# Nanobody substitutions against the ArsD metallochaperone

The target is the arsenite efflux transporter metallochaperone ArsD from Clostridia.

Target sequence: MKKLDVYEPAMCCSTGVCGPSVDPKLVQFAQDVRWLEAQGATVNRYNLAQSLQAFADSSLIRAALEKEGNKALPAFVMNDAILLKGRYPSRDELAQWFGIGM

Starting nanobody, numbered sequentially along the chain: QVQLQESGGGLVQAGGSLRLSCAASEHYSLLYTTGWFRQAPGKEREFVAAISSSSGSTYYADSVKGRFTISRDNAKRTQYLQMSSLKPEDTAVYYCAATLRRSIPRDEDNYHYWGQGTQVTVSS

Computed backbone of the complex, before any changes:
Amino acid sequence: MKKLDVYEPAMCCSTGVCGPSVDPKLVQFAQDVRWLEAQGATVNRYNLAQSLQAFADSSLIRAALEKEGNKALPAFVMNDAILLKGRYPSRDELAQWFGIGM
Amino acid sequence: QVQLQESGGGLVQAGGSLRLSCAASEHYSLLYTTGWFRQAPGKEREFVAAISSSSGSTYYADSVKGRFTISRDNAKRTQYLQMSSLKPEDTAVYYCAATLRRSIPRDEDNYHYWGQGTQVTVSS
């Protein structure tokens, strides 16, 4: 199964629930990641607050940040290519990327 | 997690000098651009100066150019802001900031690591 690398802006957690705030897009994406993993996919999530080394190690992400700054995040990488920047994908988009029938 | 800590703030008379320091807890070599913003009471936070370790380039806000000098000591994981010919309008909280971008952004939204700030007060 293919691997998806996800590069996210600085945040206190990846679940979308940080103190009193809930971000519905992050909650949905966390559920979509679990759905992908249940099918044998690998999804690696890196955020800028906790994973600076991962950002620095990716020439694709460094170039995107250099050109577009914070607007390049979140960024979604598969097969050494950025598939999406600046927003979270829908489950349909994820299914398409992984070749999963819906 | 990267943490930035400012030091060197204080009270100084107009015409005087101060040196601010900013130390990073880890990953300093990956913070290619480091710099300073300041916020005076009742005003928006504004860019002061920054230095890129990848090119050695510096950039200064017009209001401080010729009076402030930014430098960087990678071995000590520290950057410095030497402030000279200080004026009462330089009174502000000074924040250290950093990014992994090699070019120098002047907007605060493109700096992702911040210190807690150090007070600089310039009396007339």

Every structure and binding outcome here is computed rather than measured.

## L30→F/D109→N

Problem. In the starting nanobody, our first parent, CDR1 residue L30 rests against target L52, Q53 and A56, while CDR3 residue D109 grazes target N70. Should L30→F/D109→N be considered a gain-of-binding mutant?

Solution. No, it loses heavily in predicted binding. No reliable complex emerges, so new contacts are unknown. The ring may fit the helix surface poorly, but either substitution could be responsible.

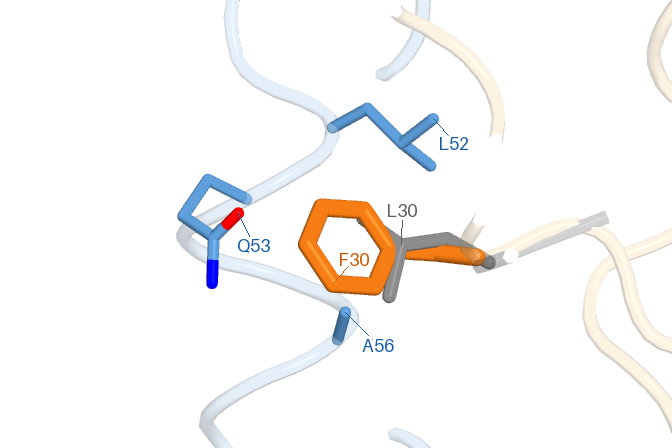
L30→F beside target L52, Q53 and A56, with the old side chain gray, the new one orange and target residues blue. Only one of the repeated predictions is pictured each time, with dashes for its possible hydrogen bonds; the description keeps to bonds found in a majority of the models.

## R101→Y/R102→K

Problem. In CDR3, R101 hydrogen-bonds to the backbone of target L65 and E66 and lies against both and G69. R102 sits near the like-charged target R62 and bonds through its backbone to E66. Is R101→Y/R102→K likely to strengthen binding?

Solution. No, it probably weakens it greatly, and the model cannot place the nanobody with confidence. Tyrosine may be too rigid here, while lysine keeps the positive charge.

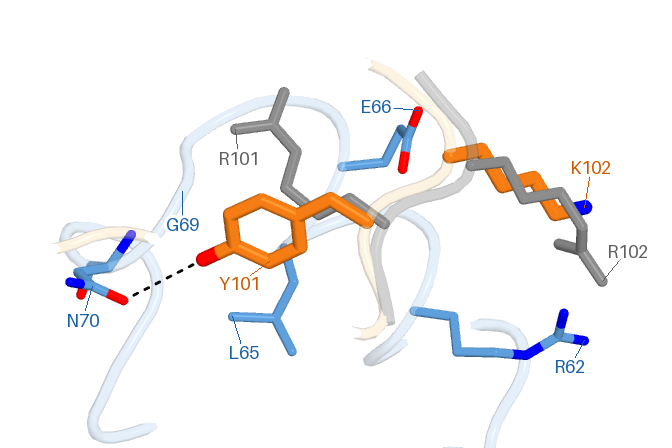
R101→Y/R102→K near target R62, L65, E66 and G69.

## L31→W/Y113→L

Problem. CDR1's L31 brushes target L52. CDR3's Y113 contacts target L48 and L52 and hydrogen-bonds to the L48 backbone. Does L31→W/Y113→L sacrifice binding strength?

Solution. Yes, much predicted strength is sacrificed, and no dependable pose remains. Leucine lacks tyrosine's ring and hydroxyl, and tryptophan may add unwelcome bulk.

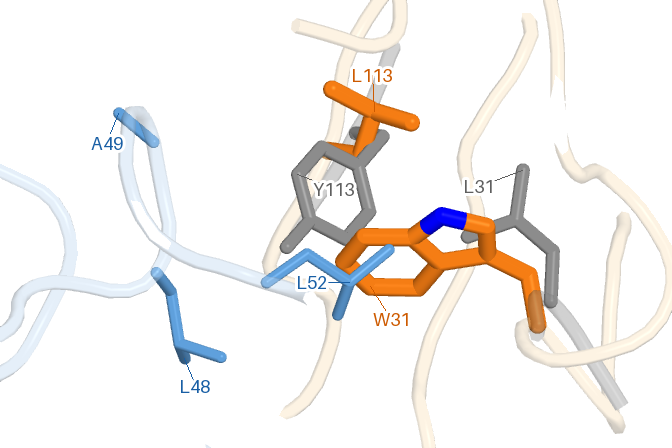
Y113→L/L31→W near target L48, A49 and L52.

## D109→Y/N110→L

Problem. Next to the lightly touching D109, nanobody N110 hydrogen-bonds to the backbone of target N70. Does D109→Y/N110→L count as a gain-of-binding mutant?

Solution. No, computed binding falls sharply and the pose is uncertain. Leucine's side chain cannot hydrogen-bond, and both substitutions make a polar stretch greasier, which may suit this target loop badly.

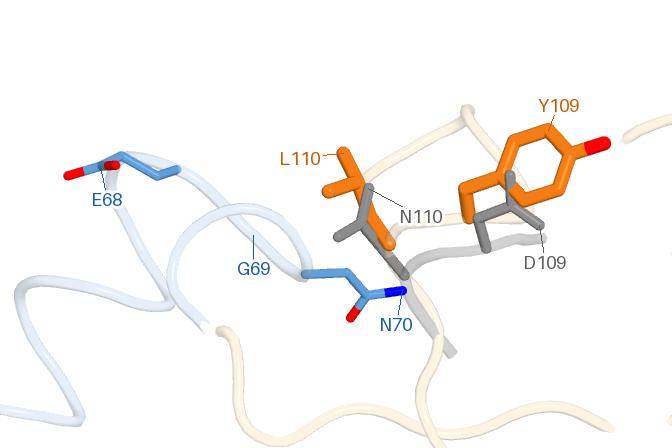
N110→L/D109→Y near target E68, G69 and N70.

## R101→Y/D109→H

Problem. The parent's R101 spans target L65, E66 and G69, and its D109 just reaches target N70. Is R101→Y/D109→H likely to strengthen binding?

Solution. No, it is expected to weaken it severely, leaving no trustworthy complex. Tyrosine at 101 now appears in two poor mutants, which casts suspicion on it without isolating it.

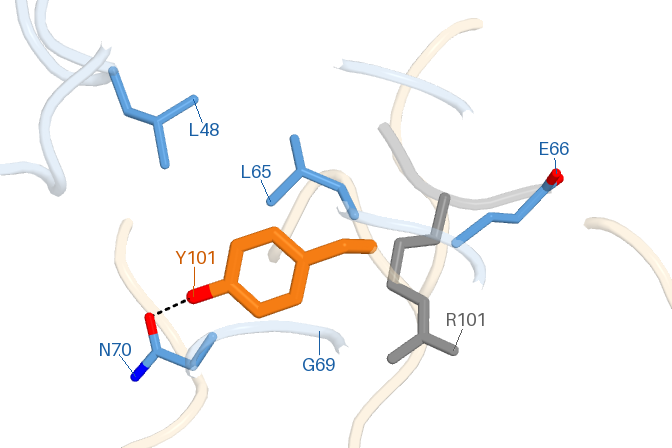
R101→Y near target L65, E66, G69 and N70.

## L31→S/D109→E

Problem. Nanobody L31 and D109 only skim target L52 and N70, respectively. Does L31→S/D109→E sacrifice binding strength?

Solution. Yes, the predicted loss is large, with no credible pose. Such faint contacts do not explain it; these residues may help shape the nanobody's loops.

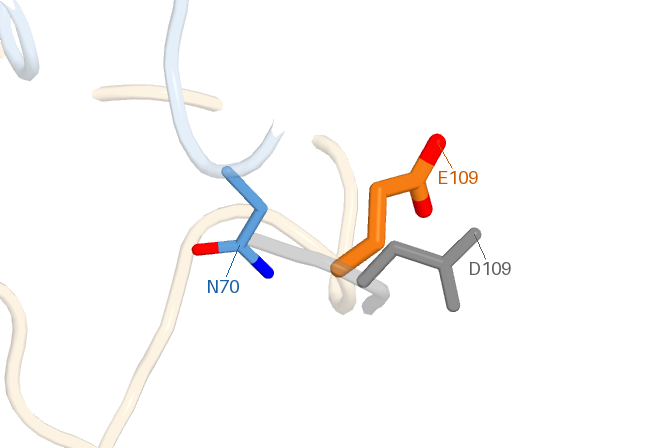
D109→E beside target N70.

## L30→R/L100→G

Problem. Nanobody L30 covers target L52, Q53 and A56, and CDR3's L100 nestles against target L52 and L65. Should L30→R/L100→G be considered a gain-of-binding mutant?

Solution. No, it loses much of its modelled binding and has no reliable placement. Replacing two leucines with a charge and a glycine probably strips away hydrophobic contact around target L52.

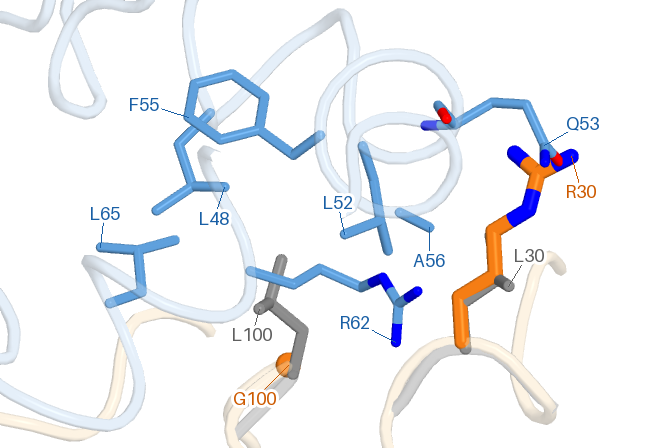
L30→R/L100→G laid onto the parent's pose, near target L52, Q53, F55, A56 and L65.

## L31→F/R101→L

Problem. Nanobody L31 is at the fringe of target L52, while R101 bonds to the backbone of target L65 and E66 and reaches G69. Is L31→F/R101→L likely to strengthen binding?

Solution. No, it is predicted to weaken it. F31 settles against target L52. L101 keeps contact with L65 and E66 but gives up the hydrogen bonds and G69. Nanobody L100 also loses target L65, so the added ring may come at the cost of neighboring packing.

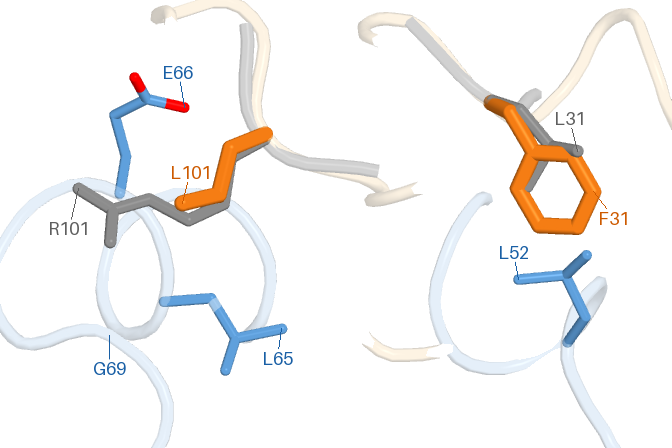
R101→L/L31→F with target L52, L65, E66 and G69.

## L30→Y/R101→E

Problem. The parent's L30 lies on target L52, Q53 and A56, and its R101 engages target L65, E66 and G69. Does L30→Y/R101→E sacrifice binding strength?

Solution. Yes, computed strength drops steeply and the complex is unresolved. Glutamate at 101 could repel target E66, and the ring at 30 may add to the harm.

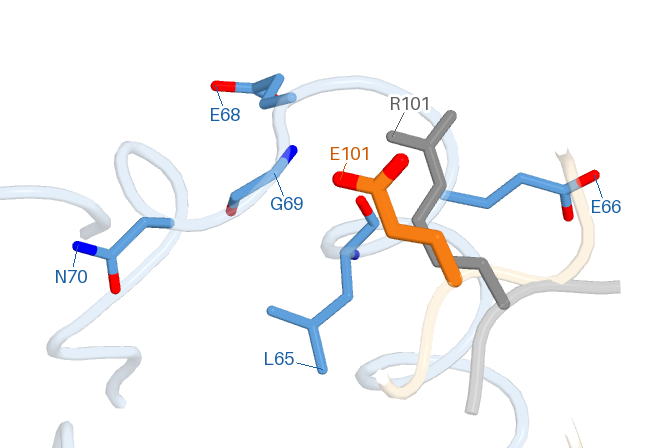
R101→E near target L65, E66, E68 and G69.

## R101→L/H112→F

Problem. Nanobody R101 offers hydrogen bonds and packing at target L65 and E66, while CDR3's H112 leans on target L48. Should R101→L/H112→F be considered a gain-of-binding mutant?

Solution. Yes, it gains predicted binding and becomes the parent. L101 lies against target L65 and E66 without arginine's hydrogen bonds, and F112 contacts both L48 and N70. Nonpolar side chains plausibly suit the target's leucines. Since R101→L fares worse alongside L31→F, its partner substitution seems to matter.

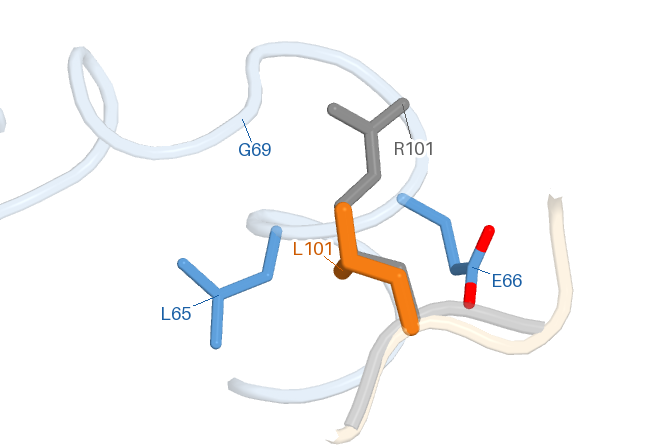
R101→L with target L65, E66 and G69.

## L31→V/L101→T

Problem. In the new parent, L31 grazes target L52, and L101 rests on target L65 and E66. Is L31→V/L101→T likely to strengthen binding?

Solution. No, the prediction is weaker binding. Both replacements keep their contacts, and framework Q1 gains a hydrogen bond to the backbone of target A49. However, nanobody H27 loses target L52 and L100 loses target F55, suggesting that the shorter side chains loosen nearby packing.

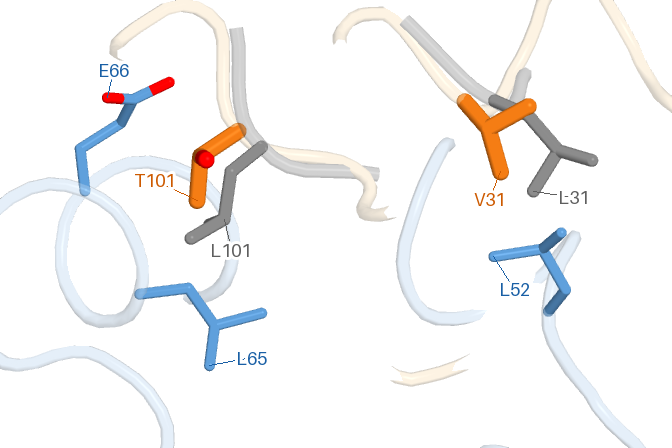
L101→T/L31→V with target L52, L65 and E66.

## L101→R/F112→Y

Problem. Nanobody L101 contacts target L65 and E66, and F112 contacts target L48 and N70. Does L101→R/F112→Y sacrifice binding strength?

Solution. Yes, modelled strength is sacrificed. R101 restores the backbone hydrogen bonds and packs against target E66 and G69, but not L65. Y112 keeps L48 and loses N70. The recovered bonds apparently do not make up for the altered packing.

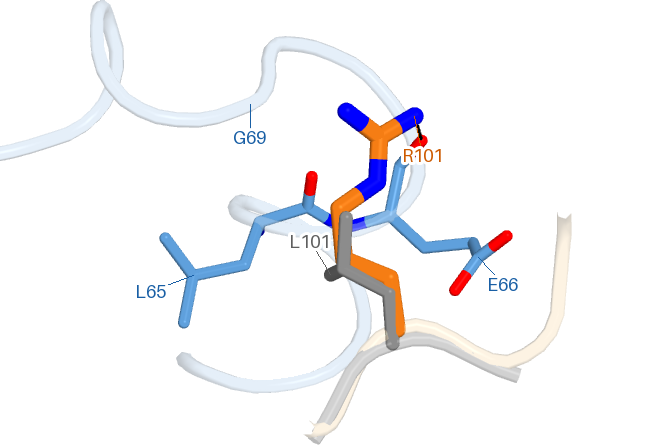
L101→R with target L65, E66 and G69.

## H27→T/F112→M

Problem. CDR1's H27 sits against target L52, while F112 bridges target L48 and N70. Does H27→T/F112→M count as a gain-of-binding mutant?

Solution. No, it suffers a large predicted loss. T27 scarcely reaches target L52, and M112 touches L48 and L65 but not N70. Nanobody D109 gains a backbone hydrogen bond to N70, yet the two lost rings probably matter more.

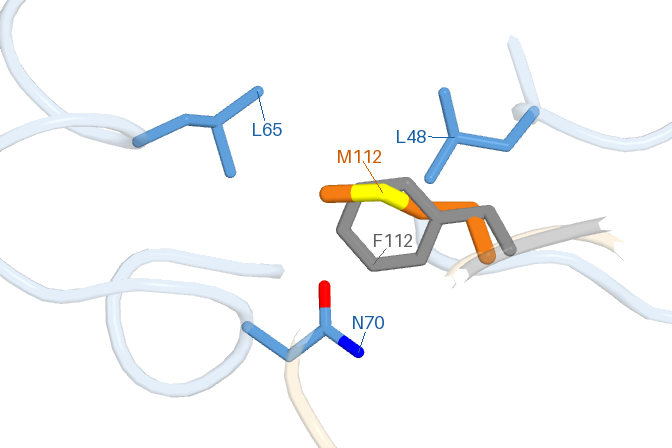
F112→M with target L48, L65 and N70.

## L101→G/F112→K

Problem. The parent's L101 covers target L65 and E66, and its F112 covers target L48 and N70. Is L101→G/F112→K likely to strengthen binding?

Solution. No, it probably weakens it drastically, and the model finds no convincing arrangement. Glycine removes a packing side chain and may loosen CDR3, while lysine brings charge toward hydrophobic target L48.

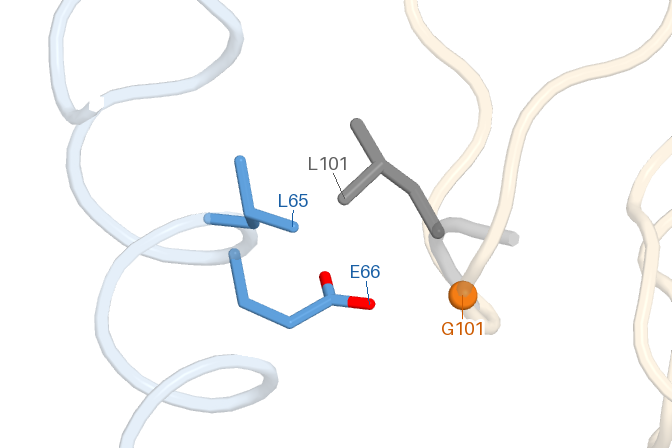
L101→G laid onto the parent's pose, beside target L65 and E66.

## R102→V/N110→D

Problem. Nanobody R102 lies near target R62 and bonds through its backbone to target E66. N110 bonds to the backbone of target N70. Does R102→V/N110→D sacrifice binding strength?

Solution. No, predicted strength improves, and this mutant becomes the parent. V102 and D110 preserve those bonds, although nanobody S103 loses its side-chain hydrogen bond to target E66. Relief of repulsion from R62 is a plausible reason, but D110 may also contribute.

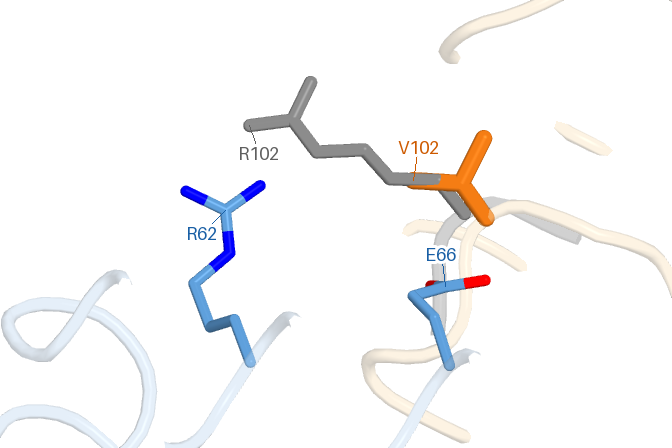
R102→V with target R62 and E66.

## Y32→L/F112→H

Problem. CDR1's Y32 brushes target R62, and F112 meets target L48 and N70. Should Y32→L/F112→H be considered a gain-of-binding mutant?

Solution. No, computed binding is far weaker. L32 has no lasting target contact, and H112 keeps only L48, though nanobody S103 regains its side-chain bond to E66. Every replacement of F112 that yields a clear pose loses target N70, hinting that phenylalanine fits best.

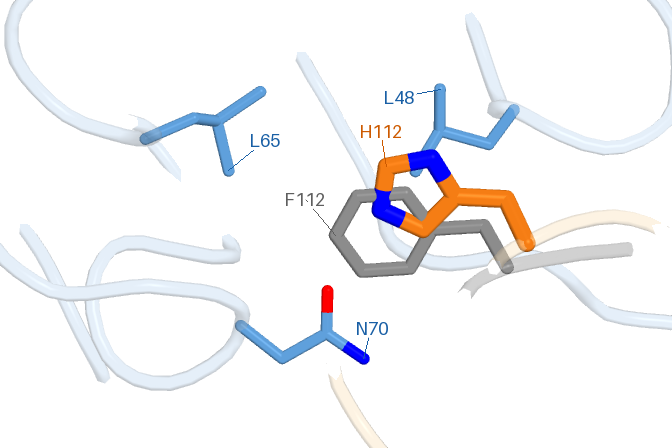
F112→H with target L48, L65 and N70.

## S103→N/Y113→F

Problem. CDR3's S103 bonds through its backbone to target E66. Y113 lies against target L48 and L52 and bonds to the L48 backbone. Is S103→N/Y113→F likely to strengthen binding?

Solution. No, it is expected to weaken it. N103 adds a side-chain hydrogen bond to target E66, while F113 keeps the packing but cannot bond to L48. The tyrosine hydroxyl may be worth more than the new bond.

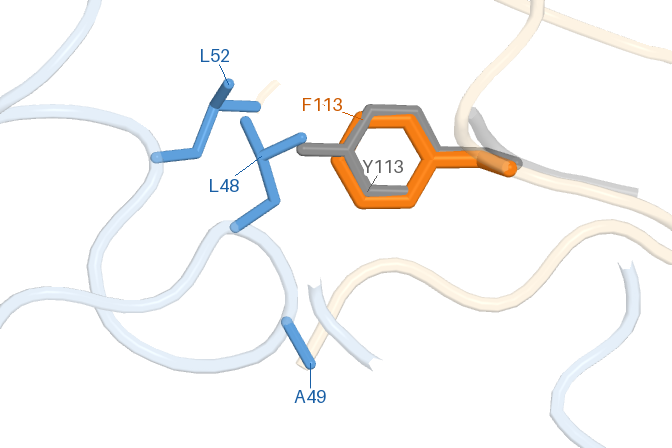
Y113→F with target L48, A49 and L52.

## L30→Y/Y32→E

Problem. Nanobody L30 rests on target L52, Q53 and A56, and Y32 lightly touches target R62. Does L30→Y/Y32→E sacrifice binding strength?

Solution. Yes, predicted strength declines. Y30 keeps leucine's contacts, but E32 finds no stable partner, despite being opposite in charge to R62. Nanobody L100 loses target L52 and F55, so the CDR1 substitutions may disturb CDR3 packing.

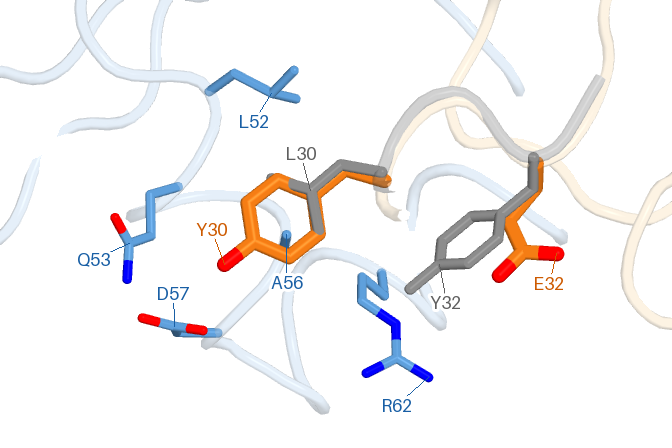
L30→Y/Y32→E near target L52, Q53, A56 and R62.

## The final design and what the predictions favor

The best design carries R101→L/R102→V/N110→D/H112→F. Its predicted binding is far better than that of the starting nanobody, and the modelled interface is moderately confident.

Final sequence: QVQLQESGGGLVQAGGSLRLSCAASEHYSLLYTTGWFRQAPGKEREFVAAISSSSGSTYYADSVKGRFTISRDNAKRTQYLQMSSLKPEDTAVYYCAATLLVSIPRDEDDYFYWGQGTQVTVSS

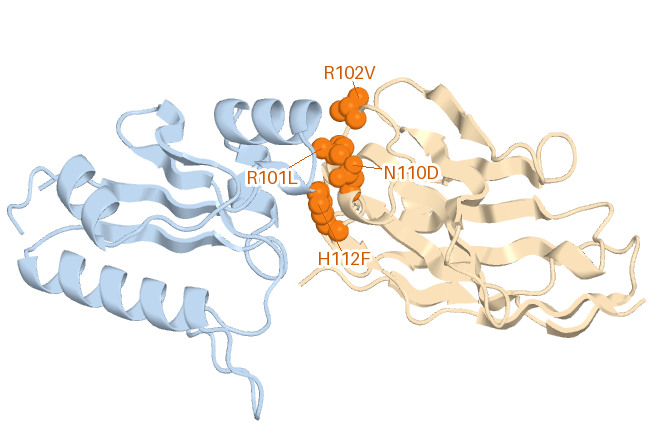
The final complex, with the target pale blue, the nanobody pale orange and side chains that differ from the start as orange spheres.

Because the substitutions come in pairs, each single-position preference is an inference. The predictions favor hydrophobic and aromatic cover for the target's nonpolar surface. Nanobody H27, L30, L100 and Y113 surround target L52, with L100 also reaching F55 and L65. Leucine at 101 suits target L65 and E66, and phenylalanine at 112 spans target L48 and N70.

They also favor a few well-placed hydrogen bonds: from the Y113 hydroxyl to the target L48 backbone, from D110 to the target N70 backbone, and from the backbone of nanobody 102 and 103 to target E66. An uncharged side chain such as valine is preferred at 102, near target R62.

The predictions disfavor rings or charge at 30, glycine at 100 or 101, tyrosine or glutamate at 101, and replacing F112 or Y113. Nanobody L31, Y32 and D109 make little contact, yet every mutant that alters them is predicted to bind worse, so they are best kept.